Fitting a nanobody to a helix-turn-helix domain from Saccharothrix

The site on this Saccharothrix helix-turn-helix domain-containing protein poses a mixed chemical problem. Leucines and a phenylalanine offer an oily surface, charged side chains of both signs lie around them, and loops at the ends of the helices expose polar backbone. A binder has to cover the oily part without stranding the charged and polar groups beside it. All structures and outcomes described here are computational predictions, and none comes from an assay.

The target sequence is: MYHANDNRSPLWAYIEENLAELGLVPAQLADALGIHRSRFTDWKRGKSMSVETARAMAKFLGKPILDILVVSGVLTAEEANPSGTPRALYEYSDSALVFEVNRRLHARRQAGAGEPPSDGEPEVTR

The starting nanobody is: DVQLQASGGGSVQAGGSLRLSCVASQNIPDDVLMGWYRQVPGSQRERVALIWGGNTNYAGSVEGRFTISRDNAKNSIYLQMNNLKPEDSAVYYCRALYYGSYWGQGTQVTVSS

This is the structural model for those sequences.
Amino acid sequence: MYHANDNRSPLWAYIEENLAELGLVPAQLADALGIHRSRFTDWKRGKSMSVETARAMAKFLGKPILDILVVSGVLTAEEANPSGTPRALYEYSDSALVFEVNRRLHARRQAGAGEPPSDGEPEVTR
Amino acid sequence: DVQLQASGGGSVQAGGSLRLSCVASQNIPDDVLMGWYRQVPGSQRERVALIWGGNTNYAGSVEGRFTISRDNAKNSIYLQMNNLKPEDSAVYYCRALYYGSYWGQGTQVTVSS
Repeated sequence: MYHANDNRSPLWAYIEENLAELGLVPAQLADALGIHRSRFTDWKRGKSMSVETARAMAKFLGKPILDILVVSGVLTAEEANPSGTPRALYEYSDSALVFEVNRRLHARRQAGAGEPPSDGEPEVTR
Repeated sequence: DVQLQASGGGSVQAGGSLRLSCVASQNIPDDVLMGWYRQVPGSQRERVALIWGGNTNYAGSVEGRFTISRDNAKNSIYLQMNNLKPEDSAVYYCRALYYGSYWGQGTQVTVSS
């Protein structure tokens, strides 16, 4: 078996990892959510989901709805944690951690060309 | 936050039976996934049985011997364990997946030969 998990959408990787932890298969998720299995194709392609679907999925998988909303692309990580309080690593899914590590490594390969701050960014006063 | 209280563990001879109970601190809707896990020292917790919305799922090693059930009026799940074997000895934990993962305190099950 070749290593192809880097090509999965972050959402689908998250779903698979959580189902595997529970010992369940995607068909059981579809039944629990009351959805047709064609929705998995959309999620594998990286399409997001409605908030209602995210809520039902969070309930079934036992995960915070904000995690589902972030991994599905409905919210940014900053929007889901507006106080800036860091979460402990054990609170992140394996797919979220892999995604973030890959993002950082890519950014380091790019960071040799770090841009200076833009001149004229105003200090807006009220 | 959901708090879970597991009970019903104890010592029993091989071939015996035990019934575990887990009471939730608040009403948990029937379609919320709840279940039992077990752990031997030095190992990871392993799934034993899950229940949600009339569906059940069992680990292969316990299928046919263990039965999970739910009583929503008592905010409880149960694990009926029949034909117990020494390899069933472990700390048993209940779990609820209610917008998060919540674990009960363990209850020890010891099965002697």

Residues are numbered sequentially along each chain, without an antibody numbering scheme. Each mutant is made from the current lead and compared with it, and the starting nanobody is the first lead.

The first mutant has tyrosine in place of Asp31, a residue in the binder's CDR1 loop that forms a salt bridge with the target's Lys59. It is predicted to bind worse and is set aside. No reliable pose emerges, so its contacts are unknown, but a neutral ring cannot supply the charge that pairs with lysine, and that is the likely cost.

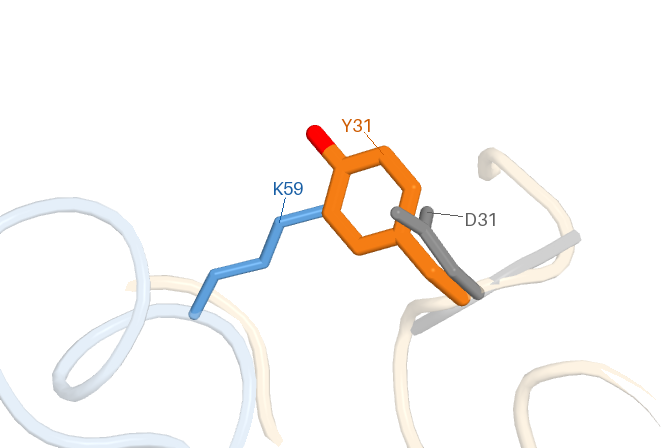
Tyrosine in place of Asp31 near the target's Lys59, overlaid on the lead's pose, with the old side chain gray, the new one orange and target residues blue. Throughout, dashed lines are the polar contacts of just the one model drawn; the text goes by what most predictions agree on, which may be fewer bonds.

The next mutant combines alanine in place of Leu33 with asparagine in place of Tyr99. Leu33, in CDR1, rests on the target's Phe60, while Tyr99, in CDR3, lies against the target's helical Arg55, Ala58 and Lys59. The pair is predicted to weaken binding, and the model cannot place the mutant with confidence. Both edits remove nonpolar surface, so either could be responsible.

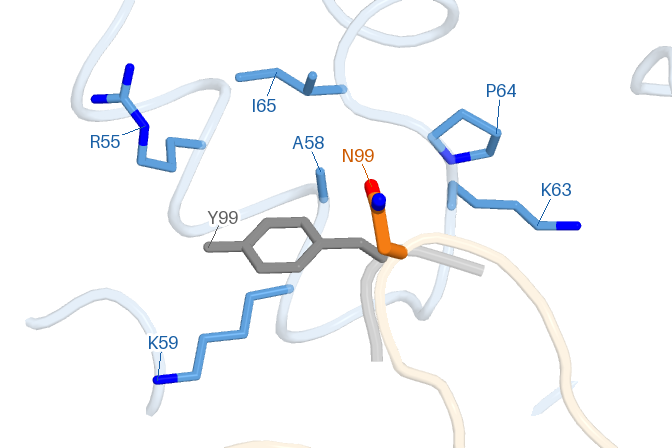
Asparagine in place of Tyr99, overlaid on the lead's pose, with target residues including Arg55, Ala58 and Lys59.

Glutamate in place of Leu33 changes only the binder's contact with the target's Phe60. This edit is predicted to destabilize the complex, again leaving no trustworthy pose. A carboxylate pressed against an oily patch would give up water without gaining a charged partner, which may explain the result.

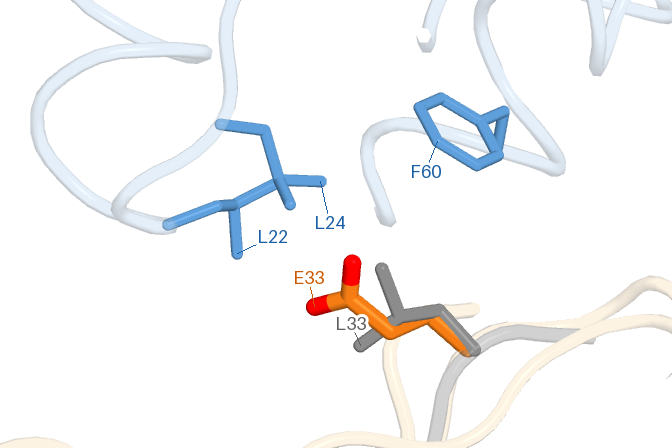
Glutamate in place of Leu33, overlaid on the lead's pose, with the target's Leu22, Leu24 and Phe60.

In CDR2, lysine goes in place of Asn57, which leans on Leu24 in a target loop. The mutant is predicted to bind far better and becomes the current lead. Lys57 lies against the target's Gly23 and hydrogen bonds to its backbone. The binder's framework residue Arg47, already bonded to the target's Leu22 backbone, now also packs against that leucine and bonds to the backbone of Glu21. Lysine's long arm probably brings a donor to a carbonyl that asparagine cannot reach, helping the whole loop settle against the binder.

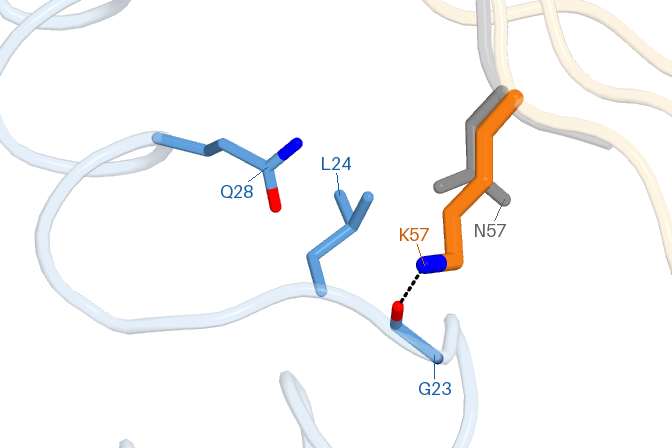
Lysine in place of Asn57, with the target's Gly23, Leu24 and Gln28.

Back in CDR1, a mutant pairs isoleucine in place of Asp31 with phenylalanine in place of Leu33. The old residues supply the salt bridge to the target's Lys59 and the packing on its Phe60. Together the edits are predicted to impair binding severely, and the pose is uncertain. Isoleucine cannot keep the charge pair and phenylalanine may crowd its neighbors, but the two effects cannot be separated.

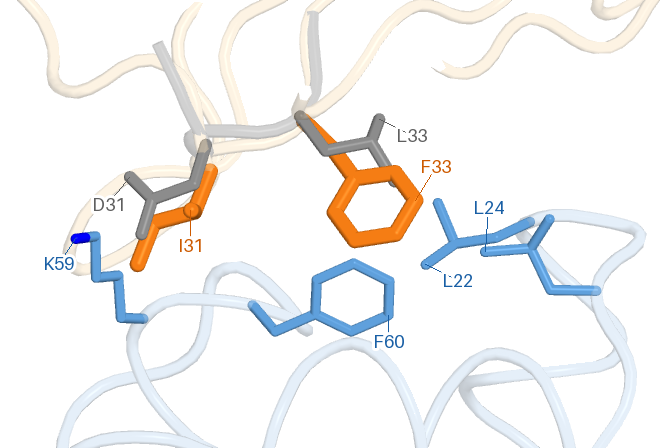
Phenylalanine in place of Leu33 and isoleucine in place of Asp31, overlaid on the lead's pose, with the target's Leu22, Leu24, Lys59 and Phe60.

Glutamate in place of Arg95 reverses the charge of a CDR3 residue that forms a salt bridge with the target's Glu21. The mutant is predicted to bind far worse and has no dependable pose. If it docked like the lead, two carboxylates would face each other, so attraction has probably turned into repulsion.

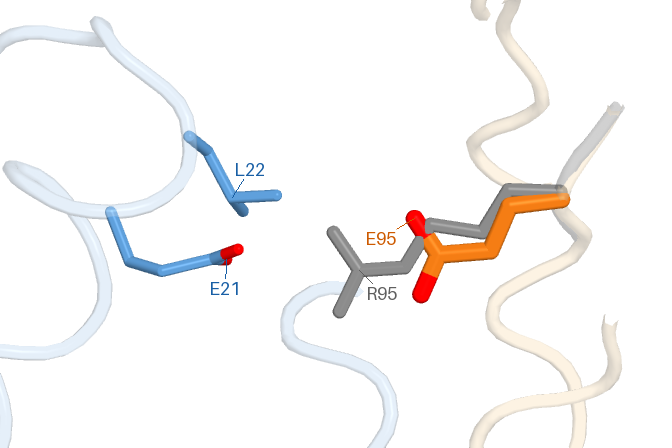
Glutamate in place of Arg95, overlaid on the lead's pose, with the target's Glu21 and Leu22.

Another CDR3 mutant has tyrosine in place of both Leu97 and Gly100. Leu97 nestles against the target's Leu22, Leu61 and Gly62, whereas Gly100 only grazes its Gly62 and Lys63. The combination is predicted to weaken binding. Tyr97 keeps the leucine's partners, and Tyr100 reaches the target's Pro64. Elsewhere, the binder's Leu33 picks up the target's Leu22, and its Tyr99 gains a backbone hydrogen bond with Lys63 but loses Arg55. The added bulk may shift CDR3 from its preferred seat, though the contacts do not settle the cause. Touching more of the target does not guarantee a better prediction.

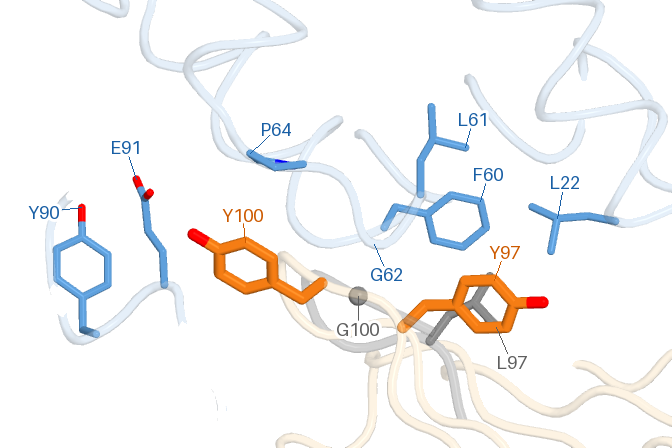
Tyrosines in place of Leu97 and Gly100, with target residues including Leu22, Leu61, Gly62 and Pro64.

Valine in place of Tyr98 alters a CDR3 residue that lies against the target's Lys59. This edit is predicted to destabilize the complex greatly, and no clear pose is found. An aromatic ring can shelter the hydrocarbon stem of a lysine, and short, branched valine probably cannot do the same. It may also disturb the shape of the loop.

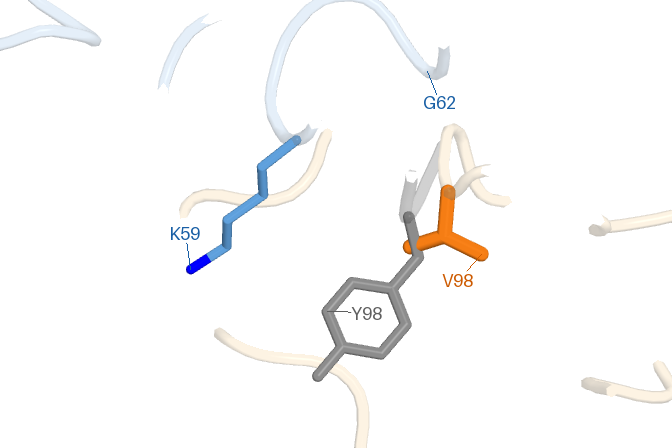
Valine in place of Tyr98, overlaid on the lead's pose, with the target's Lys59 and Gly62.

Next come threonine in place of Val32, in CDR1, and asparagine in place of Gly100. In the current lead, Val32 just brushes the target's Lys59, and Gly100 skims its Gly62 and Lys63. The mutant is predicted to improve binding, so both edits join Lys57 in the current lead. Thr32 now packs against Lys59, while Asn100 stays as marginal as the glycine. Threonine has nearly the shape of valine, and its hydroxyl may suit these charged surroundings better, but neither edit is tested alone and the credit belongs to the pair.

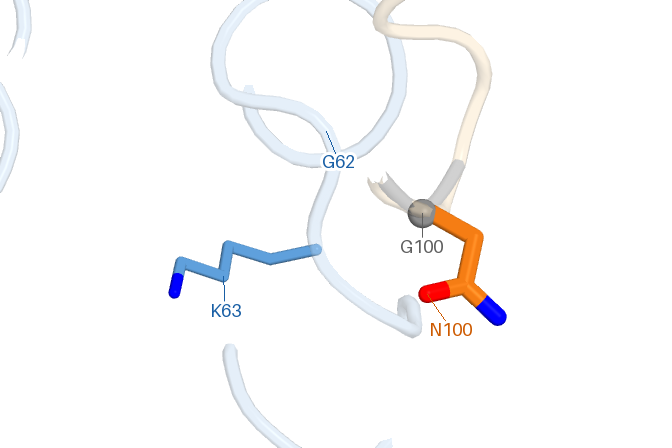
Asparagine in place of Gly100, with the target's Gly62 and Lys63.

The following mutant has isoleucine in place of Thr32 and phenylalanine in place of Leu50. Thr32 sits on the target's Lys59, and Leu50, in CDR2, makes only glancing contact with its Leu22 and Leu24. These edits are predicted to weaken binding sharply. Ile32 still meets Lys59 and Phe50 packs on Leu22, but the binder's Leu33 leaves Phe60 and its Lys57 no longer packs on Gly23. Its Arg47 now touches Gly23 but loses the bond to the Leu22 backbone. The larger ring may wedge the surfaces apart, although isoleucine could contribute too.

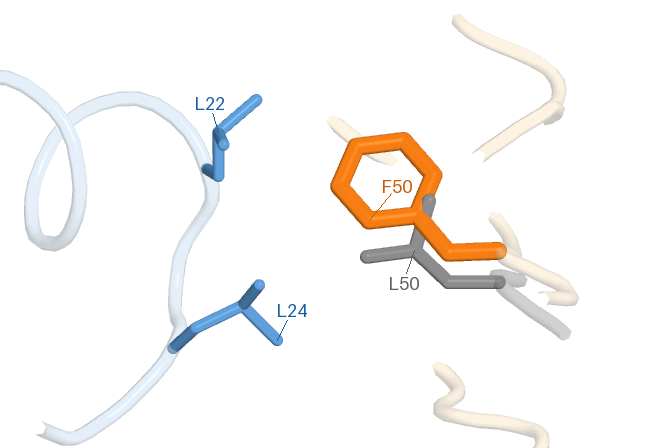
Phenylalanine in place of Leu50, with the target's Leu22 and Leu24.

Aspartate in place of Lys57 changes the binder residue that packs on the target's Gly23 and bonds to its backbone. The mutant is predicted to bind much worse. Asp57 touches the target's Leu24 and hydrogen bonds to Gln28 instead. The binder's Arg47 loses its Glu21 backbone bond and its packing on Leu22, and Trp52 loses Gln28. Asparagine and aspartate are both short and both miss Gly23, which supports the idea that this position needs a donor with reach.

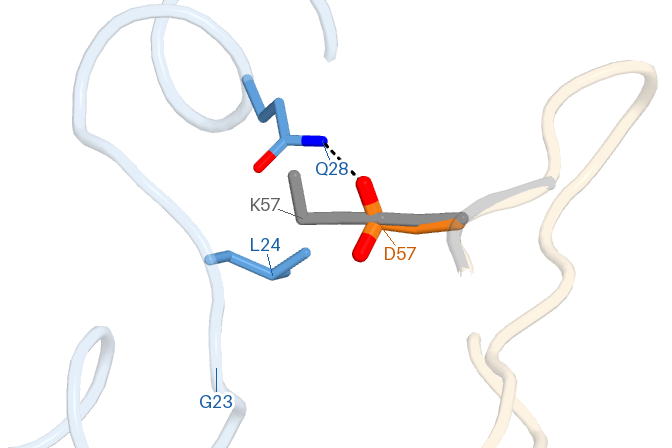
Aspartate in place of Lys57, with the old binder overlaid on the new pose beside the target's Gly23, Leu24 and Gln28.

A further mutant combines asparagine in place of Leu33 with leucine in place of Trp52. Leu33 contacts the target's Phe60, and Trp52, in CDR2, spans its Leu24, Gln28 and Phe60. The pair is predicted to impair binding. Asn33 stays on Phe60 and bonds to its backbone, and the binder's Arg47 adds a bond to the backbone of the target's Ala20, but Leu52 reaches only Leu24. The new hydrogen bonds apparently do not repay the nonpolar cover that the two edits remove.

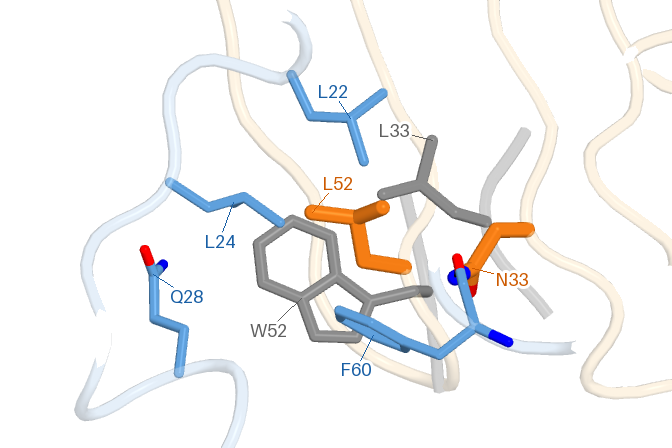
Leucine in place of Trp52 and asparagine in place of Leu33, with the target's Leu22, Leu24, Gln28 and Phe60.

Histidine in place of Asn55 changes a CDR2 residue that has no lasting contact with the target. Binding is predicted to stay about the same, and the edit is not kept. His55 does form a hydrogen bond with the target's own Asp31. At the rim of an interface, such a bond probably does little more than replace one with water.

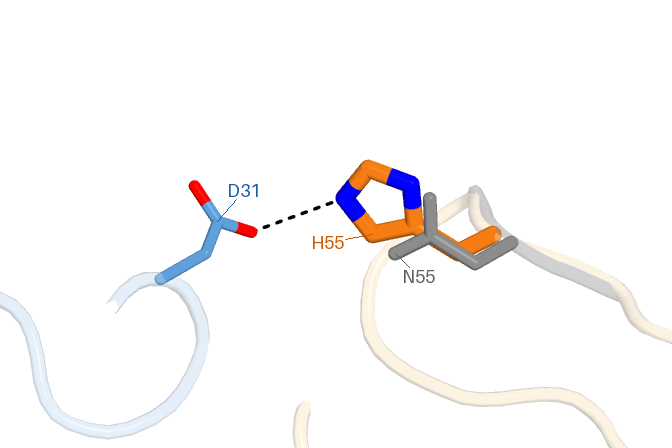
Histidine in place of Asn55, with the target's Asp31.

In CDR3, isoleucine in place of Leu97 comes together with serine in place of Tyr99. Leu97 fits against the target's Leu22, Leu61 and Gly62, and Tyr99 covers its Arg55, Ala58 and Lys59. The mutant is predicted to destabilize the complex severely and cannot be placed reliably. Serine gives up the ring and isoleucine moves a branch closer to the backbone, so either could spoil the fit.

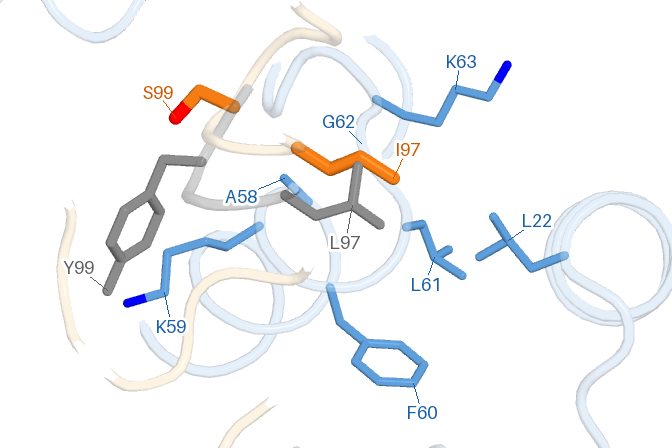
Isoleucine in place of Leu97 and serine in place of Tyr99, overlaid on the lead's pose, with target residues including Leu22, Ala58, Lys59 and Leu61.

Asparagine in place of Tyr99 now appears alone, replacing the ring that covers the target's Arg55, Ala58 and Lys59. It is predicted to bind far worse. Asn99 makes only faint contact with the target's Ala58, Lys59 and the loop from Gly62 to Pro64, and the binder's Tyr98 loses its hold on Lys59. The ring thus seems both to cover the helix and to keep its neighbor in position.

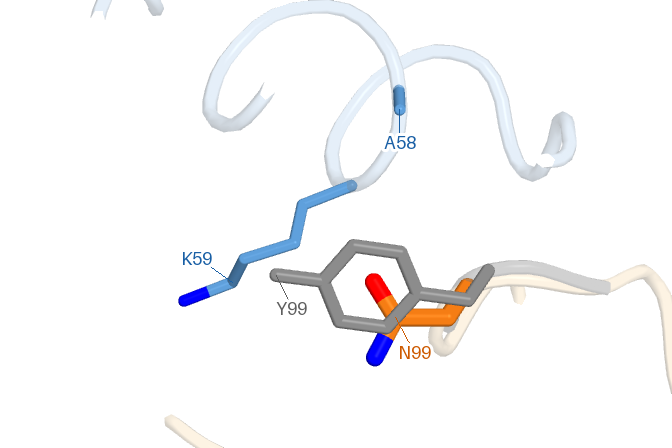
Asparagine in place of Tyr99, with the old binder overlaid on the new pose beside the target's Ala58 and Lys59.

Methionine in place of Tyr99 sets a flexible, nonpolar chain where the ring meets the same three target residues. This edit is predicted to weaken binding greatly. Met99 packs against Ala58 and Lys59 but not Arg55. Since both asparagine and methionine fall short, the position probably needs tyrosine's broad, rigid shape, and oiliness alone is not enough.

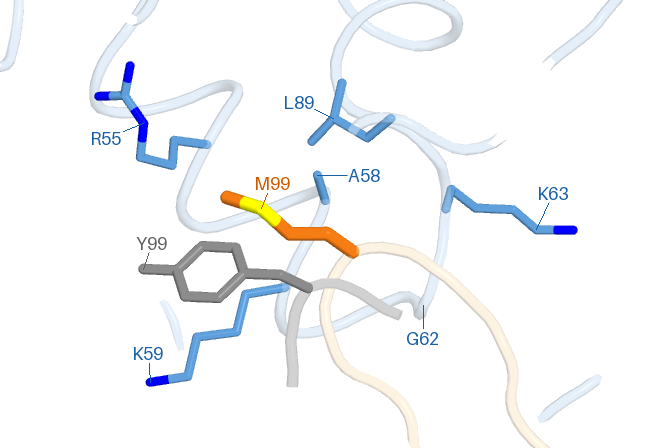
Methionine in place of Tyr99, with target residues including Arg55, Ala58 and Lys59.

The best design overall carries threonine in place of Val32, lysine in place of Asn57 and asparagine in place of Gly100. It is predicted to bind far better than the starting nanobody, and its interface is modelled with confidence.

Its sequence is: DVQLQASGGGSVQAGGSLRLSCVASQNIPDDTLMGWYRQVPGSQRERVALIWGGNTKYAGSVEGRFTISRDNAKNSIYLQMNNLKPEDSAVYYCRALYYNSYWGQGTQVTVSS

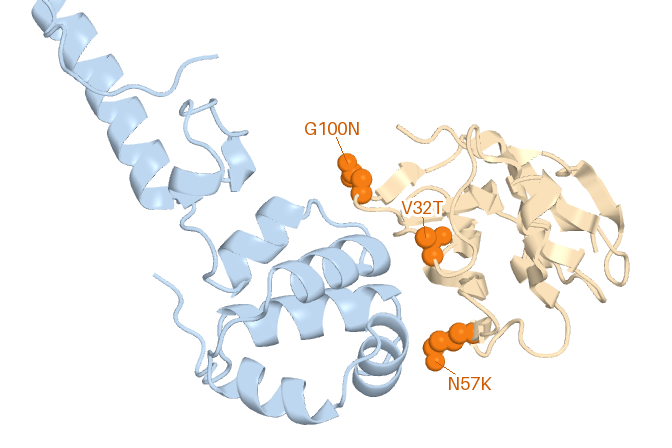
The whole final complex, with the target pale blue, the binder pale orange and the side chains that differ from the start as orange spheres.

For this target, the predictions favor a binder with a close-fitting nonpolar center. Leu33 and Trp52 cover the target's Phe60, with Trp52 extending to Leu24 and Gln28, and Leu97 sits against Leu22, Leu61 and Gly62. The evidence for Trp52 and Leu97 comes only from paired edits. Tyrosines at binder positions 98 and 99 lie along the target helix bearing Arg55, Ala58 and Lys59, with a small threonine at position 32 alongside.

Around that center, the predictions favor matched charges: an acid at binder position 31 for the target's Lys59, and a base at position 95 for its Glu21. They also favor long, positive donors, Lys57 and Arg47, for the target backbone from Glu21 to Gly23, while the binder's Ser101 pairs backbone to backbone with Gly62. They disfavor breaking either salt bridge, putting an acid at binder position 33 or 57, and giving up either tyrosine ring. Added bulk at positions 50, 97 and 100 also fares poorly, though only in combinations, and an extra hydrogen bond at the rim brings no clear predicted gain.